The binder covered a two-part surface on its target, a Tll0287-like domain-containing protein from Marinobacter. One part was a helix on which leucine, isoleucine and glutamine side chains lay between lysines. The other was a short helical stretch and the loop after it, offering more leucines and lysines along with exposed backbone for hydrogen bonds.

Target sequence: MAKTIITTAALFSILSMPAMAQSPAQPTEELVTEARSMVKAFSGSLKEALQAAIKEGGLTNGIGVCNTVAPEIAANNSNDEWTISRTSLRVRNPDNAPTDWQAMQLHAMDKQPVKNGKPVEVWQVSEASGQPAFRYMSAIPTQKLCLGCHGKSIDREVKAKLSELYPEDEATGFSEGDLRGAFVVTRQSPEP

Starting sequence of the 64-residue minibinder: DELLREFMDDGYPPSAFEVLMVYEEYGDSMTRAEKEKFLRQMDKVKYTADEREAAEEIRRELRQ

Predicted complex (target, then binder):
């Protein structure tokens, strides 16, 4: 119930934006729209890079190229104010391990990654010291196209490449629709 | 559009990833002729067990 309500509660929070009229920051609806746009751009860039690498040299080349390129794509889609990254409860790249808040959201998403045909979203606006002014997560359900690298039956060559580049890999054994991870978007509080 | 056109070329050597990606992107908008070409491209590929199950579902959907 609470996890299903997260998306509903977020929409309800957007509907309550008039009550925040004296805020100096952007309305929550604009922040969520920007986060969605960043997720679309980032995921599109990742998919395009992966497709090009697989076209050139198969799944093993895709794993190798994305090992070096995915952090660069995240950096290129981030700036001083906004960051985008990925996280997961079962990481392939250990640098994507979740924070405590992210882990809490991931556990909730894990129960139902998709609602009404769309990945579940969650966000929070915060004035608290030591917290981002805005943080957003969008679930990444395992799609059919992910199964060659994240599924239960992984080719021997793919397994070997994964073991070489990601010796601590935890990201296999997924079925379609399982929570693979989440996109994370944060907006920094401006500093004088 | 460009990706779909290239994938459908008779000489194109598809991978399982590309089959599943092109279907995800274009499956709802394929014409009957494109569906028939896509099914032939699918036949060129060796799939893992998980991928074969997904591919069989796609074939059933395209033949409807």
């Amino acid at each position: 119930m609470a996890k299903t309500i997260i998306t509903t509660a977020a929409l309800f929070s957007i509907l309550s934006m008039p009550a925040m009229a004296q805020s100096p920051a952007q309305p929550t609806e604009e922040l969520v729209t920007e986060a969605r746009s960043m997720v679309k751009a980032f995921s599109g860039s990742l998919k395009e890079a992966l497709q090009a690498a697989i076209k050139e040299g198969g799944l093993t080349n895709g794993i190798g190229v994305c090992n070096t390129v995915a952090p660069e794509i995240a950096a290129n889609n981030s700036n001083d104010e906004w960051t985008i990254s990925r996280t997961s409860l079962r990481v392939r790249n250990p640098d994507n391990a979740p924070t405590d808040w992210q882990a809490m959201q991931l556990h909730a998403m894990d129960k139902q990654p998709v609602k009404n045909g769309k990945p579940v979203e969650v966000w929070q606006v915060s004035e608290a010291s030591g917290q981002p002014a805005f943080r957003y997560m969008s679930a990444i359900p395992t799609q059919k196209l992910c199964l060659g690298c994240h599924g239960k039956s992984i080719d021997r060559e793919v397994k070997a490449k994964l073991s070489e580049l990601y010796p601590e890999d935890e990201a296999t054994g997924f079925s379609e629709g399982d929570l693979r991870g989440a996109f994370v978007v944060t907006r920094q509080s401006p500093e004088p | 559009d460009e990706l779909l056109r290239e994938f459908m070329d008779d000489g194109y050597p598809p991978s399982a990833f590309e089959v599943l990606m092109v279907y995800e992107e274009y499956g709802d908008s394929m014409t009957r002729a494109e569906k028939e070409k896509f099914l032939r491209q699918m036949d060129k590929v060796k799939y893992t067990a998980d991928e074969r199950e997904a591919a069989e579902e796609i074939r059933r959907e395209l033949r409807q």

All structures were computed, and every verdict on binding came from a prediction about the interface, not from a measurement.

At the start, the binder's second helix laid Phe17, Leu20 and Met21 against the target's two helical segments. Its fourth helix, bearing Asp50, Glu51, Ala54 and Glu57, followed the target from Lys144 to Ser153. Each mutant was made from, and compared with, the best design up to that point, called the parent sequence.

The first mutant changed serine 15 to asparagine and was predicted to bind more tightly. In this binder loop, serine had only grazed the target's Ile54, while asparagine brushed Lys55 as well. Nearby, the binder's Glu18 gained packing against target Gln51. These modest differences did not clearly explain the gain, but Asn15 was carried forward.

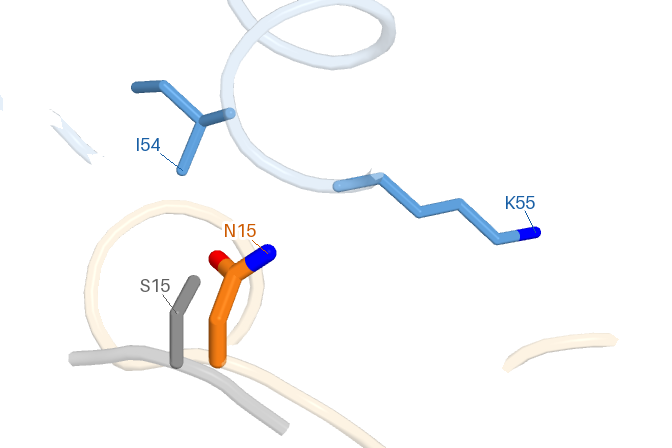
Serine 15 to asparagine beside target Ile54 and Lys55, with the old side chain in gray, the new one in orange and target residues in blue. Throughout, dashed lines are the polar contacts of just the one model drawn; some don't hold up in repeat predictions, and the text doesn't count them.

Changing aspartate 50 to serine, in the fourth helix, lowered predicted affinity. Aspartate had rested against the target's Leu147 and Lys152 and hydrogen-bonded to the backbone of Lys152 and Ser153. Serine bonded to the backbone of Leu147 and Ser153 instead. Although new contacts formed elsewhere, a small hydroxyl probably suited this target loop less well than a carboxylate, which can accept hydrogen bonds from neighbouring backbone amides.

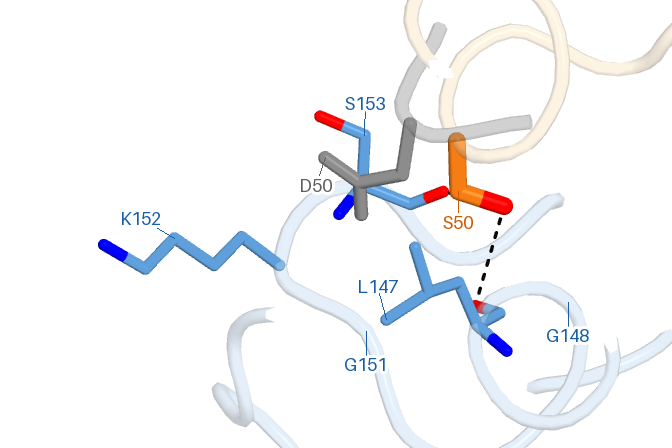
Aspartate 50 to serine, with target Leu147, Lys152 and Ser153.

With leucine 20 changed to phenylalanine, the design was far more likely to bind, by the model. Both side chains reached from the second helix to the target's Lys144 and Leu145, so the broader ring presumably covered the same nonpolar patch more fully. The binder's Asp50 also gained a hydrogen bond to target Ser153, while its Glu25 lost a salt bridge to target Lys47. Phe20 joined the parent sequence.

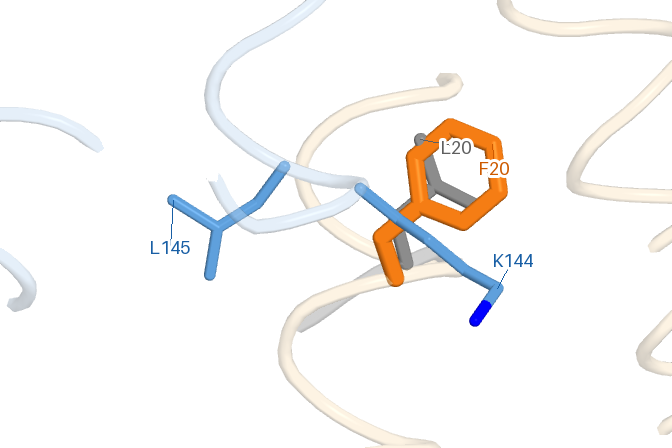
Leucine 20 to phenylalanine beside target Lys144 and Leu145.

Glutamate 24 to leucine was predicted to be strongly deleterious. This second-helix glutamate had formed a salt bridge with the target's Lys47 and a hydrogen bond with its Gln143. The mutant could not be placed reliably on the target, leaving no new contacts to interpret. One possibility was that a greasy side chain was ill suited to this polar edge.

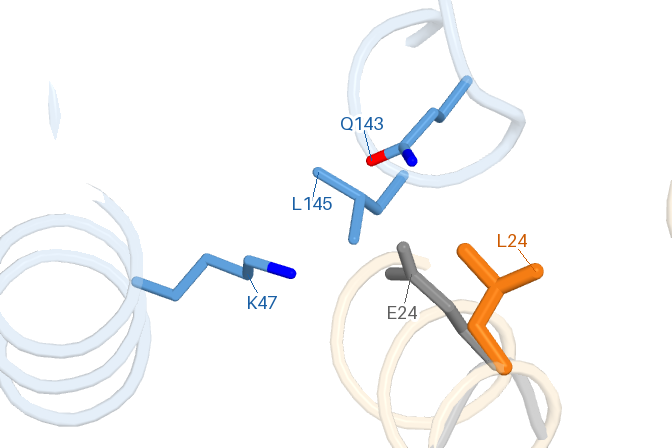
Glutamate 24 to leucine, laid onto the parent's pose, near target Lys47, Gln143 and Leu145.

A mutant combining glutamate 51 to lysine, alanine 54 to glutamate and glutamate 57 to aspartate had much lower predicted affinity. In the parent's fourth helix, Glu51 had lightly touched target Leu147 and Gly148, while Ala54 and Glu57 had met target Lys144 through packing and a salt bridge, respectively. No dependable bound arrangement emerged, and the loss could not be assigned to any one change.

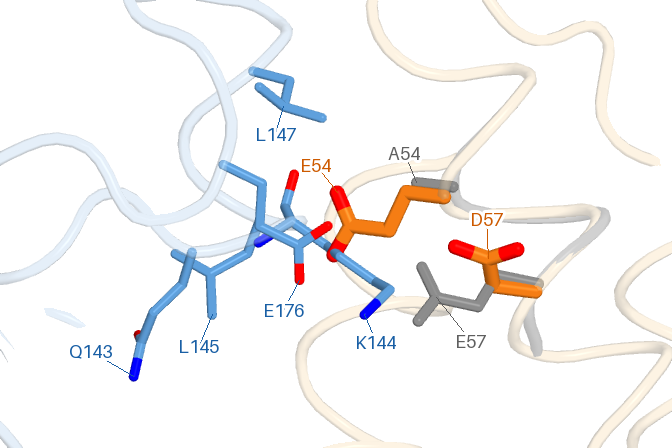
Alanine 54 to glutamate and glutamate 57 to aspartate, overlaid on the parent's pose, near target Lys144, Leu147 and Glu176.

Shortening glutamate 24 to aspartate was predicted to be neutral, and the parent sequence stood. Aspartate gave up the salt bridge to target Lys47 and the hydrogen bond to Gln143, only skimming the target's Gln143 and Leu145. Those bonds therefore seemed dispensable. Set beside the leucine result, this suggested that an acidic or polar character mattered more here than a particular contact.

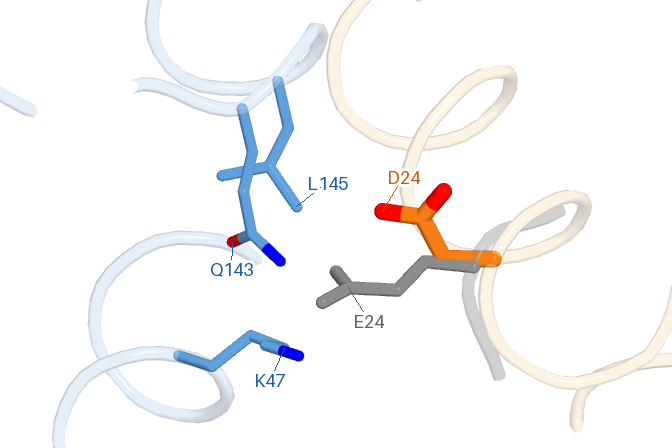
Glutamate 24 to aspartate, with target Lys47, Gln143 and Leu145.

The change of phenylalanine 17 to leucine gave a mutant predicted to bind much more weakly. From the second helix, the ring had spanned both parts of the site, touching target Leu50, Gln51 and Ile54 on one side and Leu145 on the other. Leucine no longer reached Leu145, and the binder's Asp50 lost a hydrogen bond to target Ser153. Being hydrophobic was apparently not enough without the ring's reach.

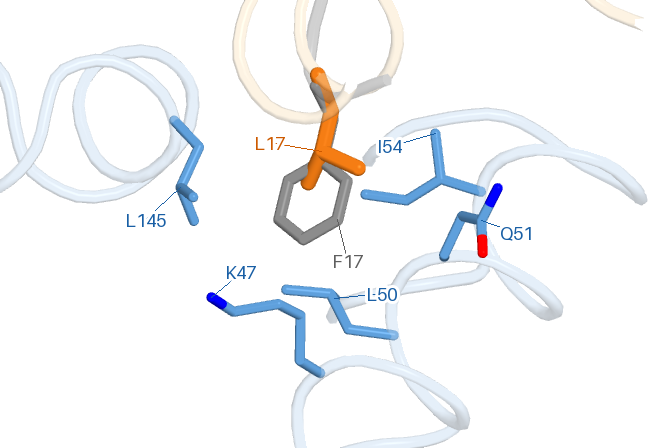
Phenylalanine 17 to leucine among target Leu50, Gln51, Ile54 and Leu145.

On its own, alanine 54 to glutamate made the design less likely to bind, by the model. Alanine had simply sat against target Lys144. Glutamate kept that contact, added a salt bridge to the same lysine and reached target Leu147, but it also came close to the target's Glu176. Repulsion between the acids, or the cost of partly burying a charge, may have outweighed the added contacts.

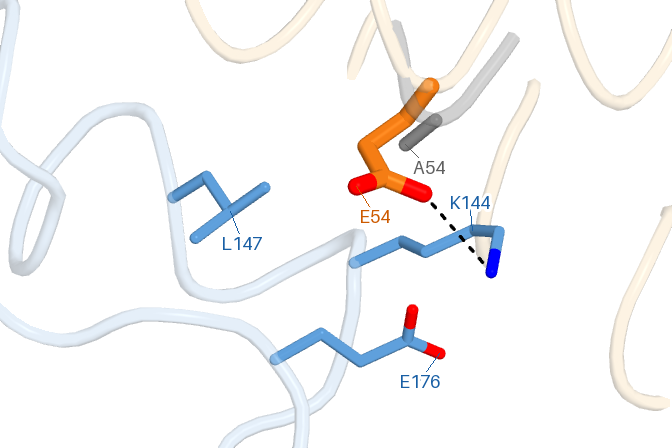
Alanine 54 to glutamate, with target Lys144, Leu147 and Glu176.

Predicted affinity stayed about the same when glutamate 18 was changed to aspartate, and the change was not kept. The shorter side chain, on the second helix, still hydrogen-bonded to target Gln51 but no longer lay against it. That packing appeared to contribute little.

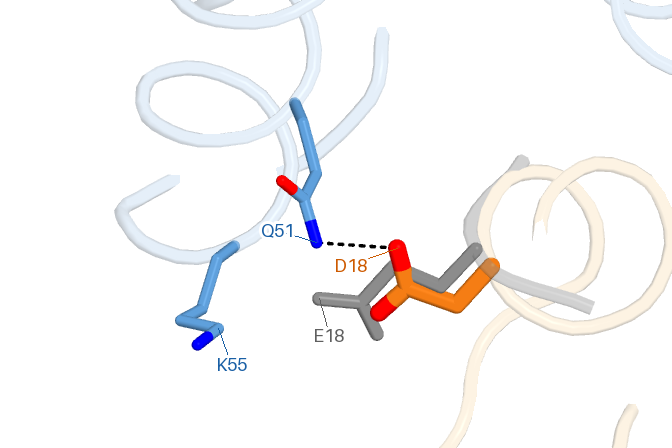
Glutamate 18 to aspartate near target Gln51 and Lys55.

Together, leucine 3 to lysine, phenylalanine 20 to asparagine and glutamate 51 to tryptophan were predicted to be highly deleterious. The binder's Leu3 had made only glancing contact with target Gln51, as had its Glu51 with target Leu147 and Gly148, whereas its Phe20 had covered target Lys144 and Leu145. Trading that ring for a small polar group was a plausible cause, but the mutant's placement was uncertain and the changes were not tested separately.

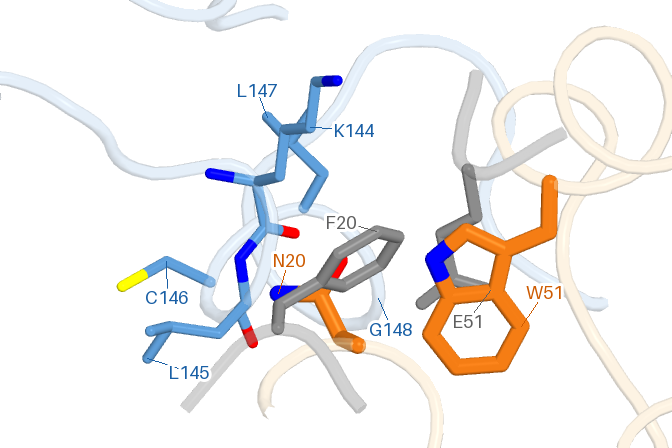
Phenylalanine 20 to asparagine and glutamate 51 to tryptophan, with the target stretch from Lys144 to Gly148.

Another mutant carried phenylalanine 17 to isoleucine, threonine 48 to histidine and glutamate 51 to aspartate, and by the model it was far less likely to bind. It replaced the bridging ring, a loop threonine that had leaned on target Ser153, and the acid beside target Gly148. The model settled on no convincing complex. The result agreed with that of leucine at position 17, although the other changes could also have contributed.

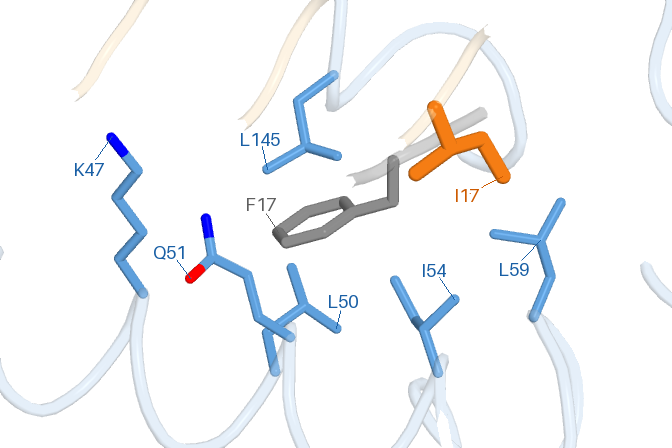
Phenylalanine 17 to isoleucine, with target Leu50, Gln51, Ile54 and Leu145.

Much weaker binding was predicted for glutamate 6 to valine, glutamate 18 to histidine and glutamate 57 to alanine in combination. Valine, on the first helix, lost the salt bridge to target Lys55, and alanine lost the one to target Lys144. Histidine hydrogen-bonded to the backbone of target Gln51 and lay against Ile54 and Lys55. Removing so much negative charge opposite a lysine-rich surface may have been the shared cost.

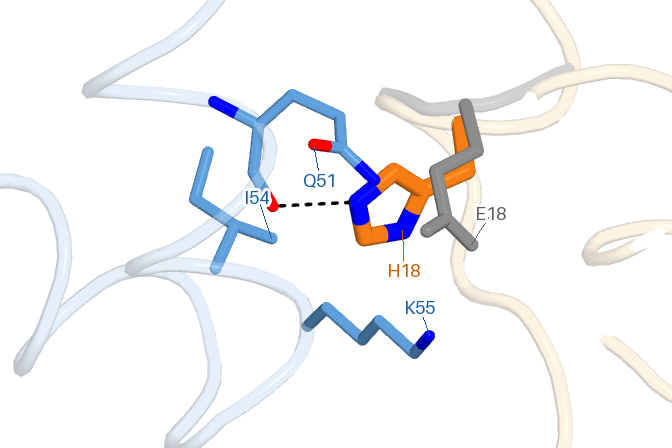
Glutamate 18 to histidine beside target Gln51, Ile54 and Lys55.

Aspartate 50 to serine came up again, now in the parent sequence containing Phe20, and predicted affinity was again lower. This time serine preserved the contact with target Leu147 and the backbone bonds to Lys152 and Ser153, but lost the packing against those last two residues and a further hydrogen bond to Ser153. Target Lys55 also switched its salt bridge from the binder's Glu6 to its Glu18. The repeat strengthened the inference that aspartate fitted this loop better.

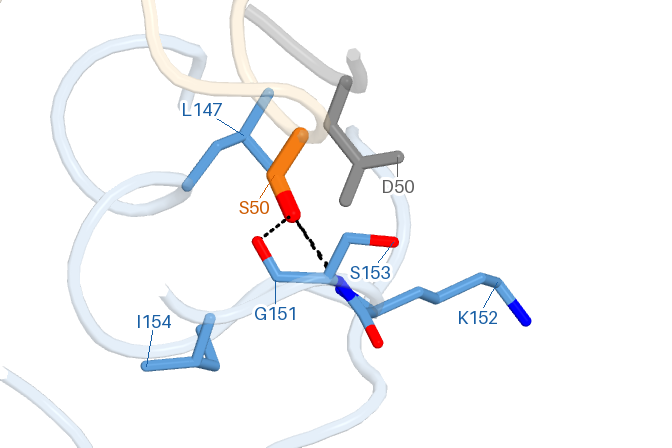
Aspartate 50 to serine, with target Leu147 and the stretch from Gly151 to Ile154.

Tyrosine 12 to tryptophan, phenylalanine 20 to tyrosine and threonine 48 to asparagine jointly reduced predicted affinity by a large margin. Each kept its target partners: Lys55 for the loop tryptophan, Lys144 and Leu145 for tyrosine, and Ser153 for asparagine, which added a backbone hydrogen bond. Elsewhere, the binder's Glu6 lost its salt bridge to target Lys55, and its Asp50 lost a hydrogen bond to target Ser153. The contacts did not reveal which change was responsible.

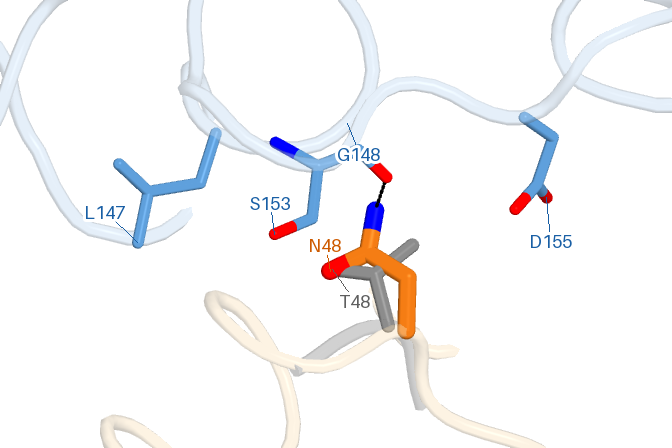
Threonine 48 to asparagine near target Leu147, Gly148, Ser153 and Asp155.

The combination of aspartate 1 to serine, phenylalanine 7 to isoleucine and isoleucine 58 to valine was predicted to be beneficial. Binder positions 1 and 7 had no lasting contact with the target before or after, and valine, on the fourth helix, met target Lys144 as isoleucine had. The binder's Leu3 now settled against target Gln51, perhaps through a small shift of the first helix. No single change could be credited, and all three entered the parent sequence.

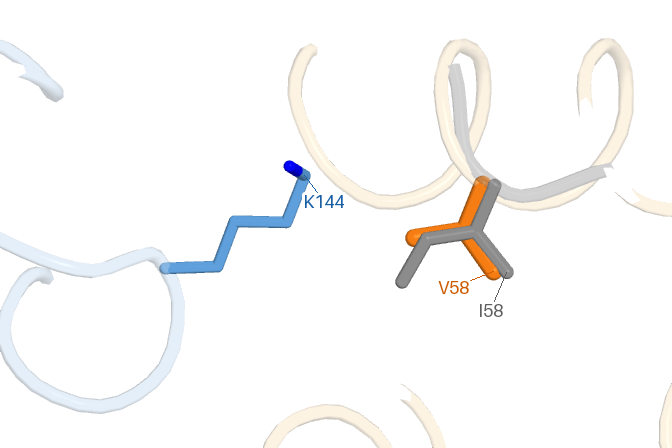
Isoleucine 58 to valine beside target Lys144.

A mutant with glutamate 51 changed to asparagine was predicted to bind far more weakly. In this parent, the glutamate hydrogen-bonded to the backbone of target Gly148, whereas asparagine rested against target Leu147. Its binder neighbours were disturbed too: Thr48 lost its packing with target Ser153, and Asp50, though newly touching target Gly151, lost its packing with Leu147 and a hydrogen bond to Ser153. The longer acid may have helped seat this whole segment.

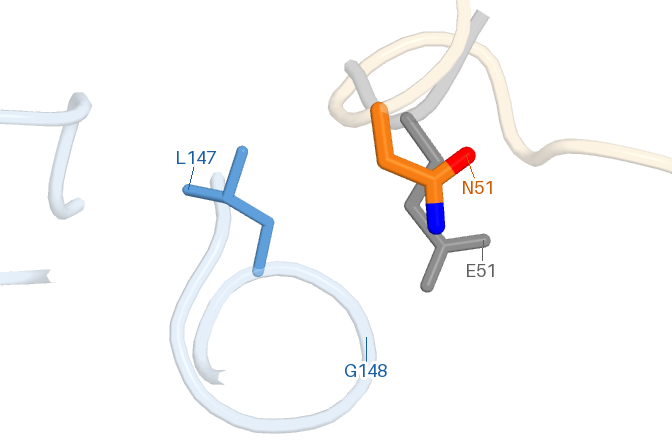
Glutamate 51 to asparagine, with target Leu147 and Gly148.

Leucine 4 to phenylalanine, glutamate 18 to aspartate and alanine 33 to glutamate were together predicted to be neutral and were not carried forward. Binder positions 4 and 33, in the first and third helices, made no persistent contact with the target in either form. Aspartate behaved as it had alone, holding the hydrogen bond to target Gln51 while giving up the packing.

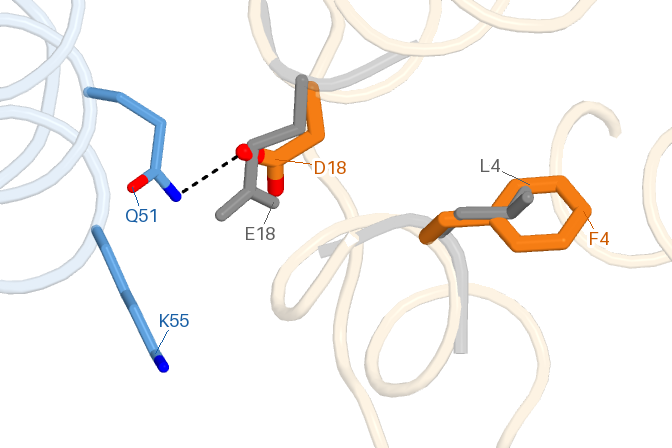
Glutamate 18 to aspartate and leucine 4 to phenylalanine, with target Gln51 and Lys55.

The best design overall combined serine 15 to asparagine and leucine 20 to phenylalanine with aspartate 1 to serine, phenylalanine 7 to isoleucine and isoleucine 58 to valine. Its predicted affinity was far higher than that of the starting sequence, and its interface was modelled with confidence.

Final sequence: SELLREIMDDGYPPNAFEVFMVYEEYGDSMTRAEKEKFLRQMDKVKYTADEREAAEEVRRELRQ

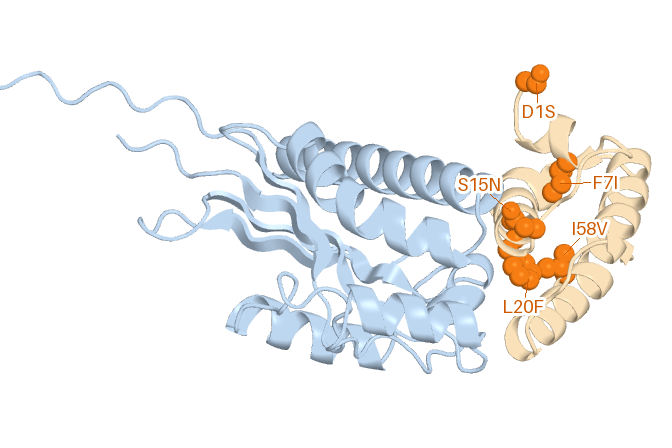
The whole final complex, with the target in pale blue, the binder in pale orange and side chains that differ from the start as orange spheres.

Against this target, the predictions favored an aromatic centre surrounded by acidic side chains. Phenylalanine outperformed leucine at binder position 17, where it linked the target's Leu50, Gln51 and Ile54 to Leu145, and at position 20, over target Lys144 and Leu145. They also favored aspartate at binder position 50 for the backbone of target Lys152 and Ser153, glutamate at 51 for the backbone of target Gly148, and asparagine over serine at 15. Either acid served at binder positions 18 and 24, while a small alanine suited position 54 better than glutamate.

The changes to avoid, by the model, were replacing either central ring with leucine, putting shorter neutral residues at binder positions 50 or 51, placing leucine at 24, and adding an acid near target Glu176. With less certainty about the individual positions, the predictions also argued against removing the binder's Glu6, Glu18 and Glu57 together from opposite the target's lysines.